Q: What surface does this minibinder cover on its target, the probable molybdenum cofactor guanylyltransferase of Methanothermobacter thermautotrophicus?

The target is MSELDSVAVLCGGRGRRMGSDKGLLLMDDRPFIEIITAKLLGHFSDVLVVLRDTDQAGTYRGILDDRVRILTDELPGAGPLGGIYTALGNISGDAALFLPCDAPLVTDEFLVNMKECFRRLGDSCDAIVPWGDDGPEPLHAVYSARVRGTVEALLSKNKRRVGTLIESINSCRIAAIRLDPTLQSFRNFNRPEDLRI

The 93-residue starting binder is SMTAKDLAKLMLELINMEDGDEAANIFAEVIASHGYELVKKKGSFKGDEEDLEEIENYLSERWDKYLKTIKESEDPEQTAEDLMEKFLDEFMQ

Co-folded model of the target and the binder:
């Protein structure tokens, strides 16, 4: 019986516009990345964070639990596809759940339900992608390691949209509300004032 | 100078292109070409390859949601303008 034991948080975006490093934004005096990874360690044996470079890695090493593996992006400048490629080359199993670092409200229910979806669908799907009213959530999705070749092929053709990856592989859709009825897991926060008390 | 309304008009022109990656790339290049007037902080936009890459990465995550939201809207023009107001407020600050 195959379990989903790997999860990767993508946190390597270069950030002149987006402010500095989103993973370092605080909620209740804790960095987003610390909040997220602490929860993930309760659900996954293989927790990875994909960062931009060694300078960012040095900063994050001081924040993160020693059990969290830090990776630096193998395909600089390729955007989210570079992070997906990097993580999938370093996971201990055949697939990983992906999460963005700007969604600190990820719920236990989302994680449990995604593991259950993978148990049922993981062998028949290249990806399991939540789908909400405003479209796909491709950075809250499970990707099989077997998609690495497709990512590389897309990038060689200057195709960088995560949507293009989803269209190019056997992607299975799951309603976002069935994974998390509160939808809190999918809320992204770009600035401190976007947080609710 | 370029506004959310101007960006919305461009997006409505690009929305029907067969190659969505090409459409997103064209949009990114237009934003990069006008970046110095789109940012609120003077000097925060240098116009280099790093700025273009950041714009491209931001759009690579959001292009499909923009298209779906606009195409499913009762008022595509206003919806596109609302999305571009949000884009400028969140990203080009």

A: It covers mostly loops, including the target's positively charged R14–M18 and K159–R161 stretches and a patch around G79 and P80. The binder's third helix supplies much of the contact. All structures and binding effects here are computed, so they are plausible estimates rather than measurements.

Q: Does I15L+F45Y+N57D+M92L bind more tightly than the starting design?

A: No, predicted binding is weaker. The binder's N57, in helix 3, originally rests on target G79 and hydrogen-bonds to R160, while its F45, in strand 2, lies against target R17. Aspartate adds a charge and tyrosine a hydroxyl, but this design cannot be placed reliably, so their contacts are unknown.

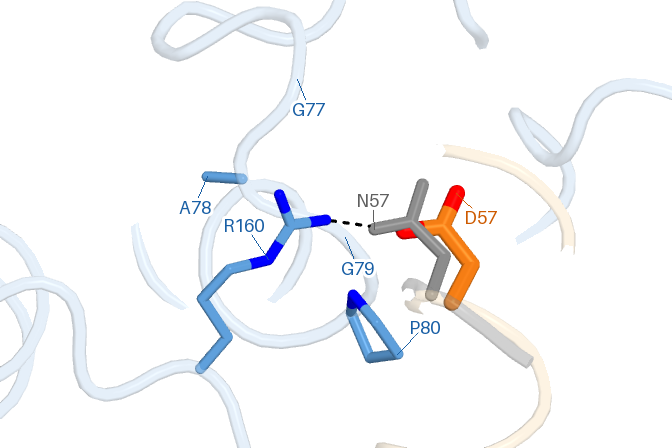
N57D near target G79 and R160, with the old side chain gray, the new one orange and target residues blue. Throughout, dashed lines are the polar contacts of just the one model drawn; only those that persist from model to model count as bonds in the text.

Q: Is V39E+E56K+N57D+F91L a stronger binder?

A: No, it is predicted to bind about as well, so the starting design stays. E56K reverses the charge of a helix 3 residue that forms a salt bridge with target R160. That looks unfavorable, and the uncertain placement leaves the even result unexplained.

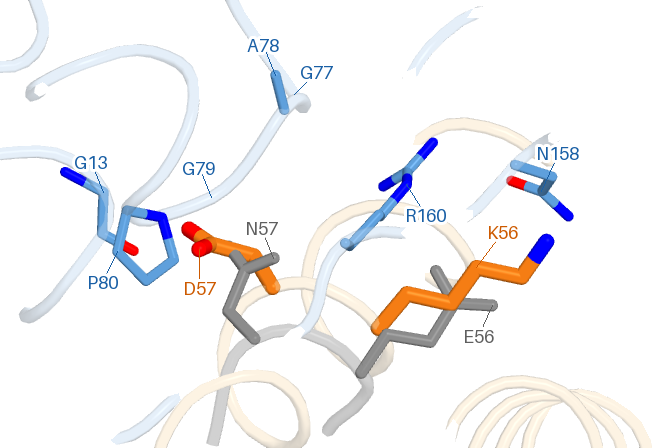
N57D and E56K with target G77–P80, N158 and R160.

Q: Is G20A+F45V+E50S+E90I an upgrade or a downgrade?

A: A predicted downgrade. The binder's E50, in helix 3, pairs with target R14 and R16, and its E90, in helix 4, hydrogen-bonds to target N190. Serine lacks the charge and isoleucine the polar group, which may matter, though the new arrangement is unresolved.

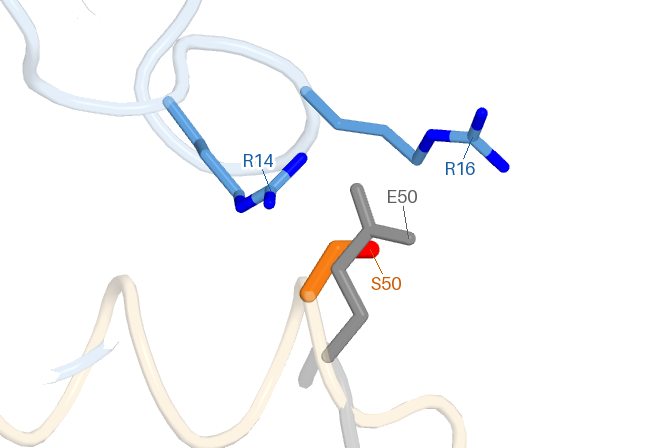
E50S with target R14 and R16.

Q: After G20D+D21E+N57D+D64E, does the binder attach better?

A: No, it is expected to attach less well. The binder's D21, in helix 2, forms a salt bridge with target R161 and hydrogen-bonds to T164 and the backbone of R160 and R161. Glutamate keeps the charge but may be too long for that network. No dependable structure confirms this.

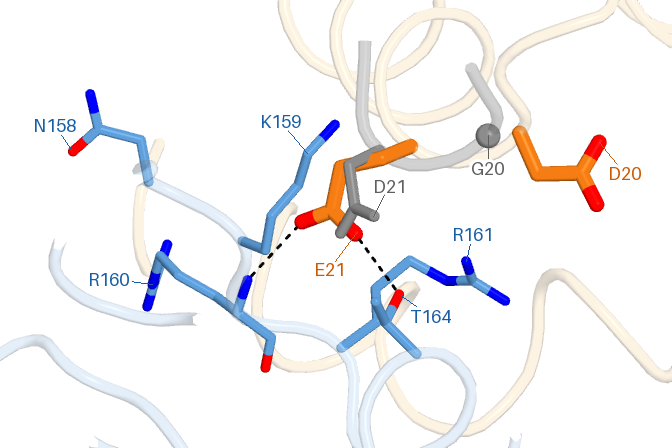
D21E and G20D with target K159, R160, R161 and T164.

Q: Does binding survive A24Q+E61M+K65I+E90L intact?

A: No, it weakens in the prediction. In helix 3, the binder's E61 lies against target P80 and L139, and its K65 pairs with target E137. Hydrophobic replacements at 65 and 90 give up polar bonds, and the placement is too doubtful to show any packing gained in return.

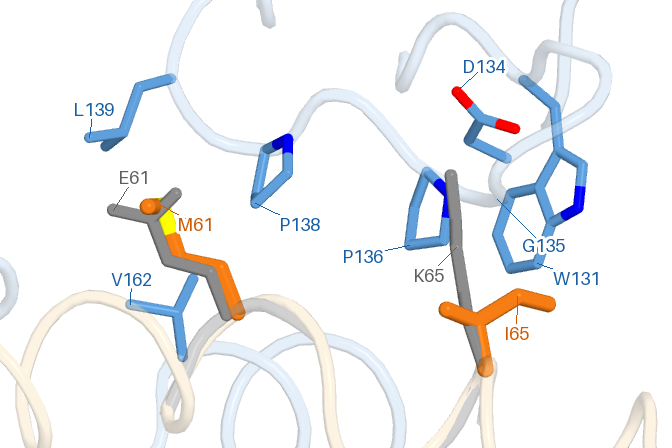
K65I and E61M near target D134 and L139, with the old binder overlaid on the new pose.

Q: Does E50F+N57D+E61D+K65E bind more tightly?

A: No, modelled binding is weaker, with no clear docking position. Phenylalanine cannot keep binder E50's salt bridges, and K65E puts an acid where target E137 had a positive partner. Extra negative charge alone does not seem enough for this basic surface.

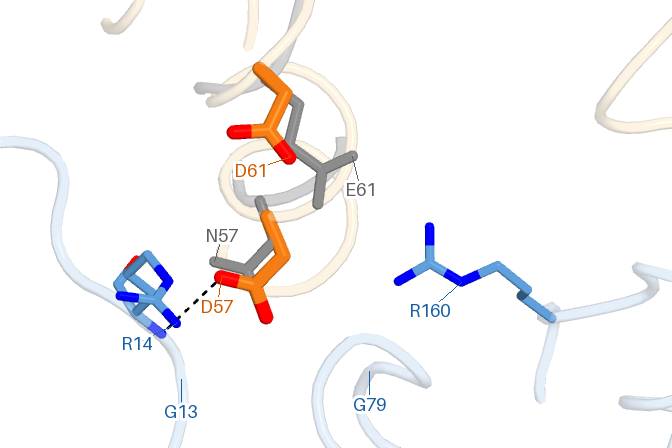
N57D and E61D near target R14, G79 and R160, with the old binder overlaid on the new pose.

Q: Is D21Q+F45Q+D51E+N57Y a stronger binder?

A: No, it is predicted to be weaker. D21Q removes the charge facing target R161, D51E lengthens a helix 3 acid paired with target R16, and N57Y puts a large ring at a position beside target G79. Any could contribute, as the new contacts are uncertain.

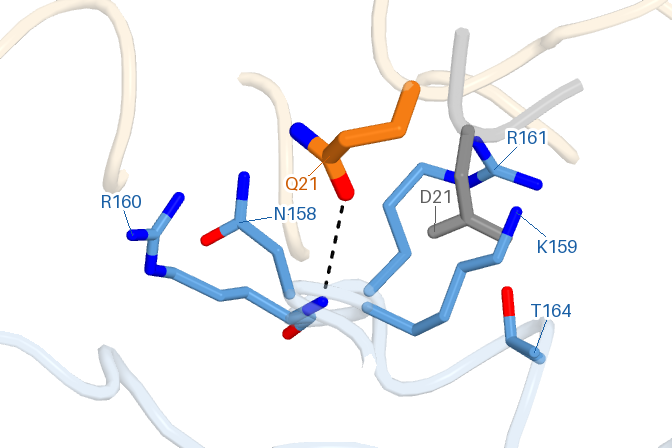
D21Q with target K159, R160, R161 and T164.

Q: Is S44K+F45Y+E85D+F91L an upgrade or a downgrade?

A: A computed downgrade. The binder's S44, in strand 2, hydrogen-bonds to target R17, which also touches binder F45 and the loop residue F91. A lysine there might repel the arginine, but the design has no trustworthy placement to check.

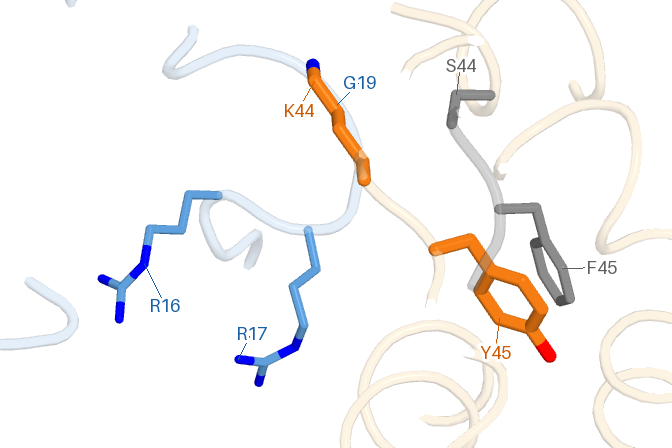
S44K and F45Y with target R16, R17 and G19.

Q: Does the binder attach better after E54Q+E61I+D64Y+F91D?

A: No, it is predicted to attach less well, and its position is unclear. The binder's E54, in helix 3, hydrogen-bonds to the backbone of target R16, R17 and M18. Backbone NH groups suit a carboxylate, so glutamine may hold them less firmly. D64Y also removes an acid paired with target R161, and F91D a hydrophobic partner of target M18.

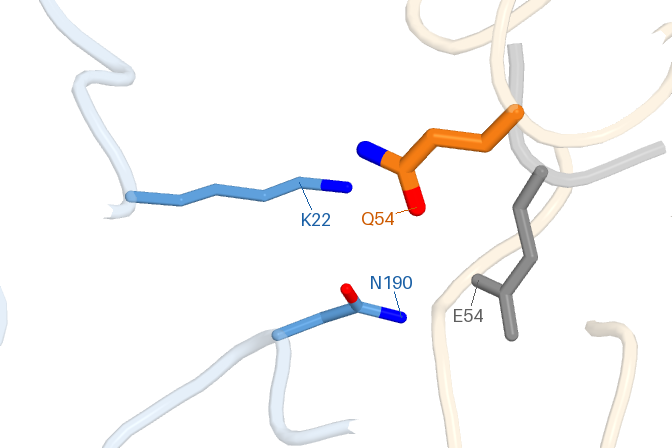
E54Q near target K22 and N190, with the old binder overlaid on the new pose.

Q: Does binding survive S44W+F45E+Y58F+M92H intact?

A: No, it is expected to weaken. Tryptophan replaces the small hydroxyl-bearing side chain bonded to target R17, and glutamate replaces the ring lying against it. Disturbed packing there is plausible, though the new geometry is undetermined.

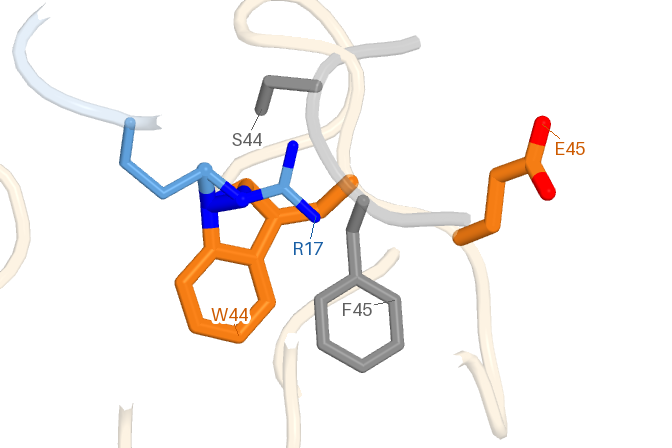
S44W and F45E with target R17.

Q: Does A24I+E53Q+E72D+M92K bind more tightly?

A: Yes, slightly, in the prediction, and it becomes the best design so far. In helix 2, binder I24 rests against target R161, which alanine only grazed. In helix 3, binder Q53 gains a hydrogen bond to the backbone of target G77, perhaps because an amide can donate one where glutamate cannot. Binder D72 and K92 make little or no contact. The small gain cannot be assigned to one mutation.

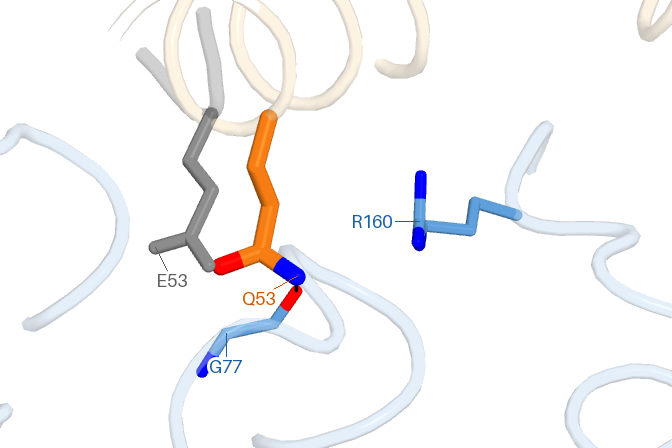
E53Q with target G77 and R160.

Q: Built on that design, is M17E+Y36L+K42N+F91L a stronger binder?

A: No, it is modelled as weaker. Of these binder loop residues, only F91 has a steady partner, target M18. With no reliable structure for the new design, the contacts do not explain the loss.

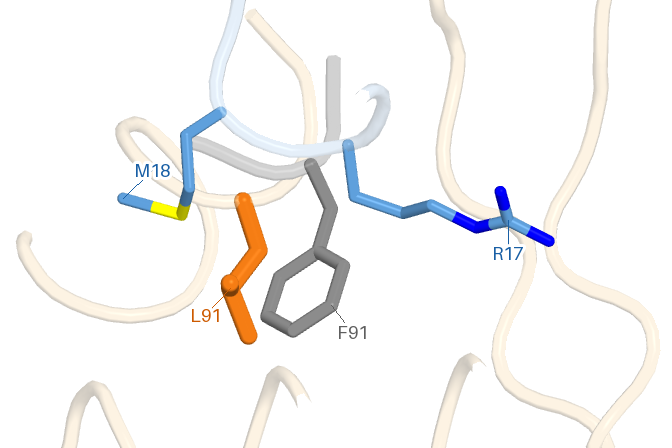
F91L with target R17 and M18.

Q: Is Q53E+R62N+K65R+D72E an upgrade or a downgrade?

A: A predicted downgrade. Among these helix 3 mutations, Q53E removes the amide bonded to target G77, R62N removes a positive charge near target R14, and K65R keeps the charge facing target E137. The latter two look harmless, but the placement is uncertain and the cause stays open.

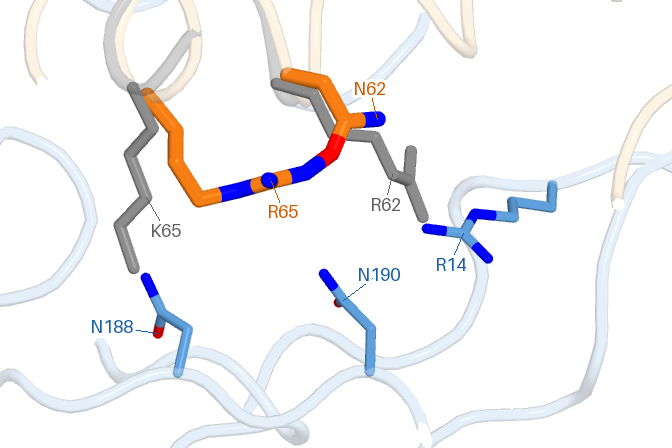
K65R and R62N near target R14, N188 and N190, with the old binder overlaid on the new pose.

Q: After I24E+E50Y+E54W+E61Q, does the binder attach better?

A: No, it is expected to attach less well. In the best design so far, binder E50 pairs with target R17 and binder E54 bonds to the backbone of target M18. Bulky aromatics probably cannot stand in for these acids, although where they would sit is unknown.

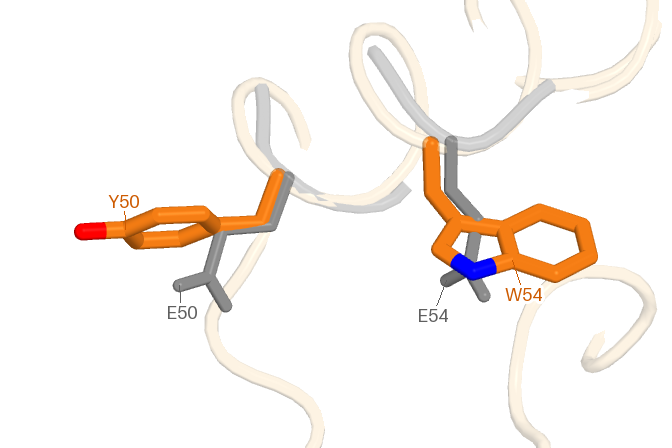
E54W and E50Y, with the old binder overlaid on the new pose and no target residue close enough to draw.

Q: Does binding survive V39E+K40S+E56L+F91L intact?

A: Yes, and it is predicted to improve, making this the best design so far. Binder L56 trades a salt bridge with target R160 for packing against it, while binder Q53 and N57 gain hydrogen bonds to that arginine. This may suit a side chain with a hydrocarbon stem and a polar tip. Binder L91 keeps the contact with target M18, and E39 and S40 have no steady partner. The credit belongs to the set.

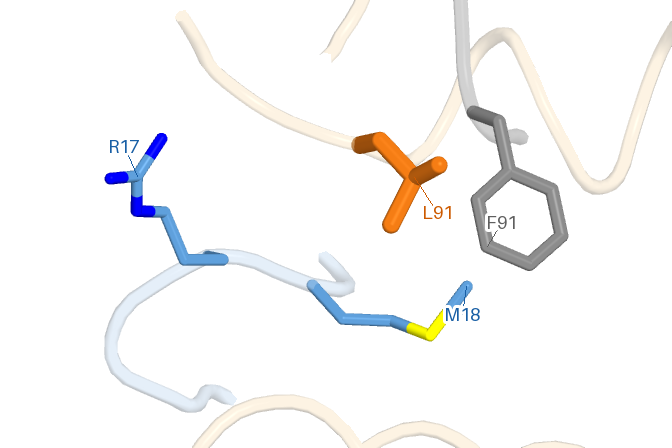
F91L with target R17 and M18.

Q: From there, does I24A+Q53E+L91F+K92M bind more tightly?

A: No, predicted binding is essentially unchanged, so these reversions are not kept. Binder position 24 loses its contact with target R161, 53 its bond to target R160, and 92 the backbone bonds it now makes to target R17. However, binder F91, K46 and D48 pick up contacts with R17, which may compensate.

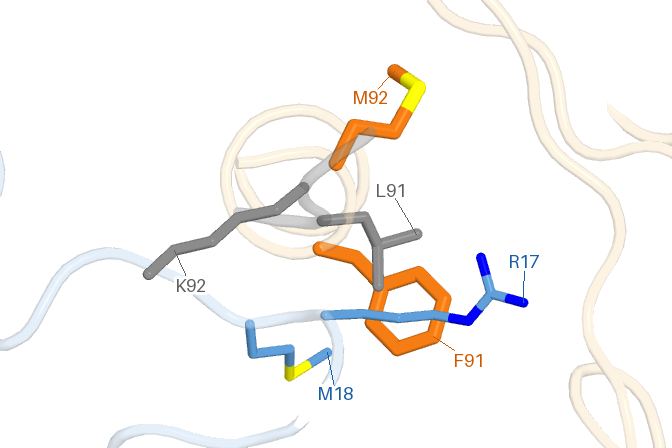
L91F and K92M near target R17 and M18, with the old binder overlaid on the new pose.

Q: Is E50S+Q53E+S60E+K92A a stronger binder?

A: No, it is predicted to be far weaker, with no settled placement. E50S removes a salt bridge to target R16, and S60E enlarges a small helix 3 residue lying against target R160. Since the previous design tolerates Q53E and a different replacement of K92, suspicion falls on E50S and S60E, though neither is isolated.

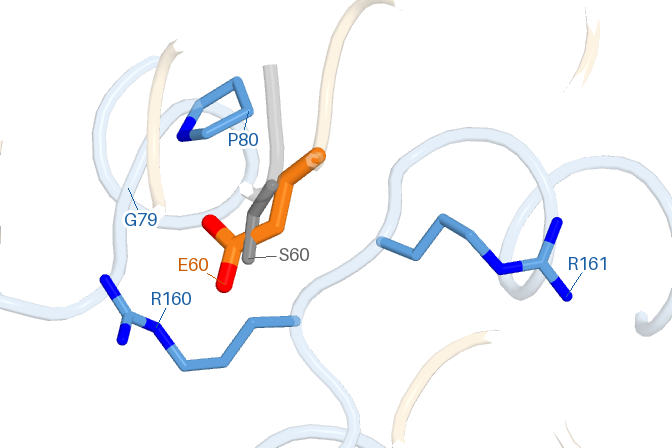
S60E with target G79, P80, R160 and R161.

Q: Is H34D+Y36L+K42N+S44E an upgrade or a downgrade?

A: A predicted upgrade, and it is kept. These binder positions, spread from helix 2 to strand 2, have no steady target contact before or after, so contacts do not explain the gain. The binder becomes more negative, which might help at a distance from a basic surface. Y36L and K42N also appear in an earlier, weaker-ranked design, so a mutation cannot be judged by one group's result.

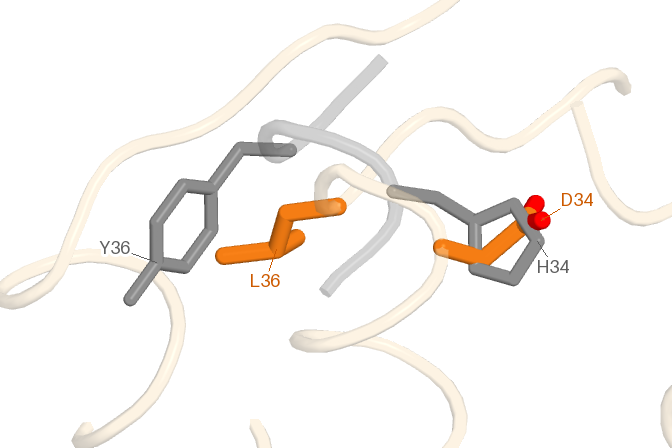
H34D and Y36L, with no target residue close enough to draw.

Q: Which design is best overall?

A: That one, which combines A24I+E53Q+E72D+M92K, V39E+K40S+E56L+F91L and H34D+Y36L+K42N+S44E. It is predicted to bind far better than the start, with moderate confidence in its interface.

Its sequence is SMTAKDLAKLMLELINMEDGDEAINIFAEVIASDGLELESKNGEFKGDEEDLQEILNYLSERWDKYLKTIKDSEDPEQTAEDLMEKFLDELKQ

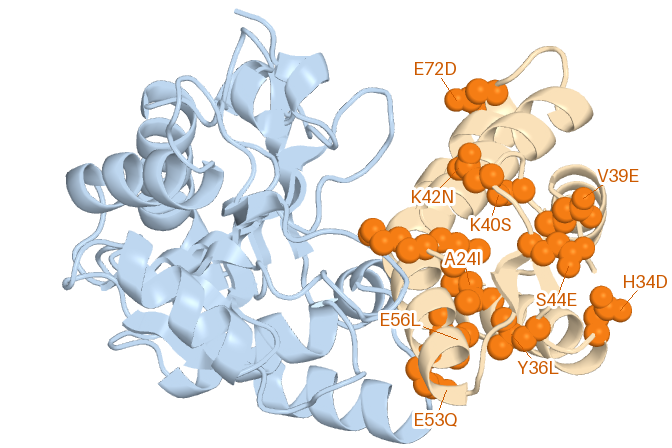
The final complex, with the target pale blue, the binder pale orange and side chains that differ from the start as orange spheres.

Q: What does this target want from a binder?

A: The predictions favor well-placed acids against its basic loops. Binder D21 and E54 hold the target backbone at R160–R161 and R16–M18, respectively. Binder D48, E50 and D51 pair with target R16, D19 with target K159, and D64 with target R161.

Around those acids, they favor packing and neutral hydrogen bonding. Target R160 takes leucine at binder position 56, amides at 53 and 57, and a small serine at 60. Target M18 takes the binder's hydrophobic I55, Y58, F87 and L91, while target R17 lies against binder F45. Positions 24, 53, 91 and 92 appear to allow some choice.

They argue against replacing binder D21, E50, E54 or F45, or putting a larger acid at 60, although that evidence comes entirely from grouped mutations. Further negative charge appears best placed outside the direct contacts, as at binder positions 34, 39 and 44.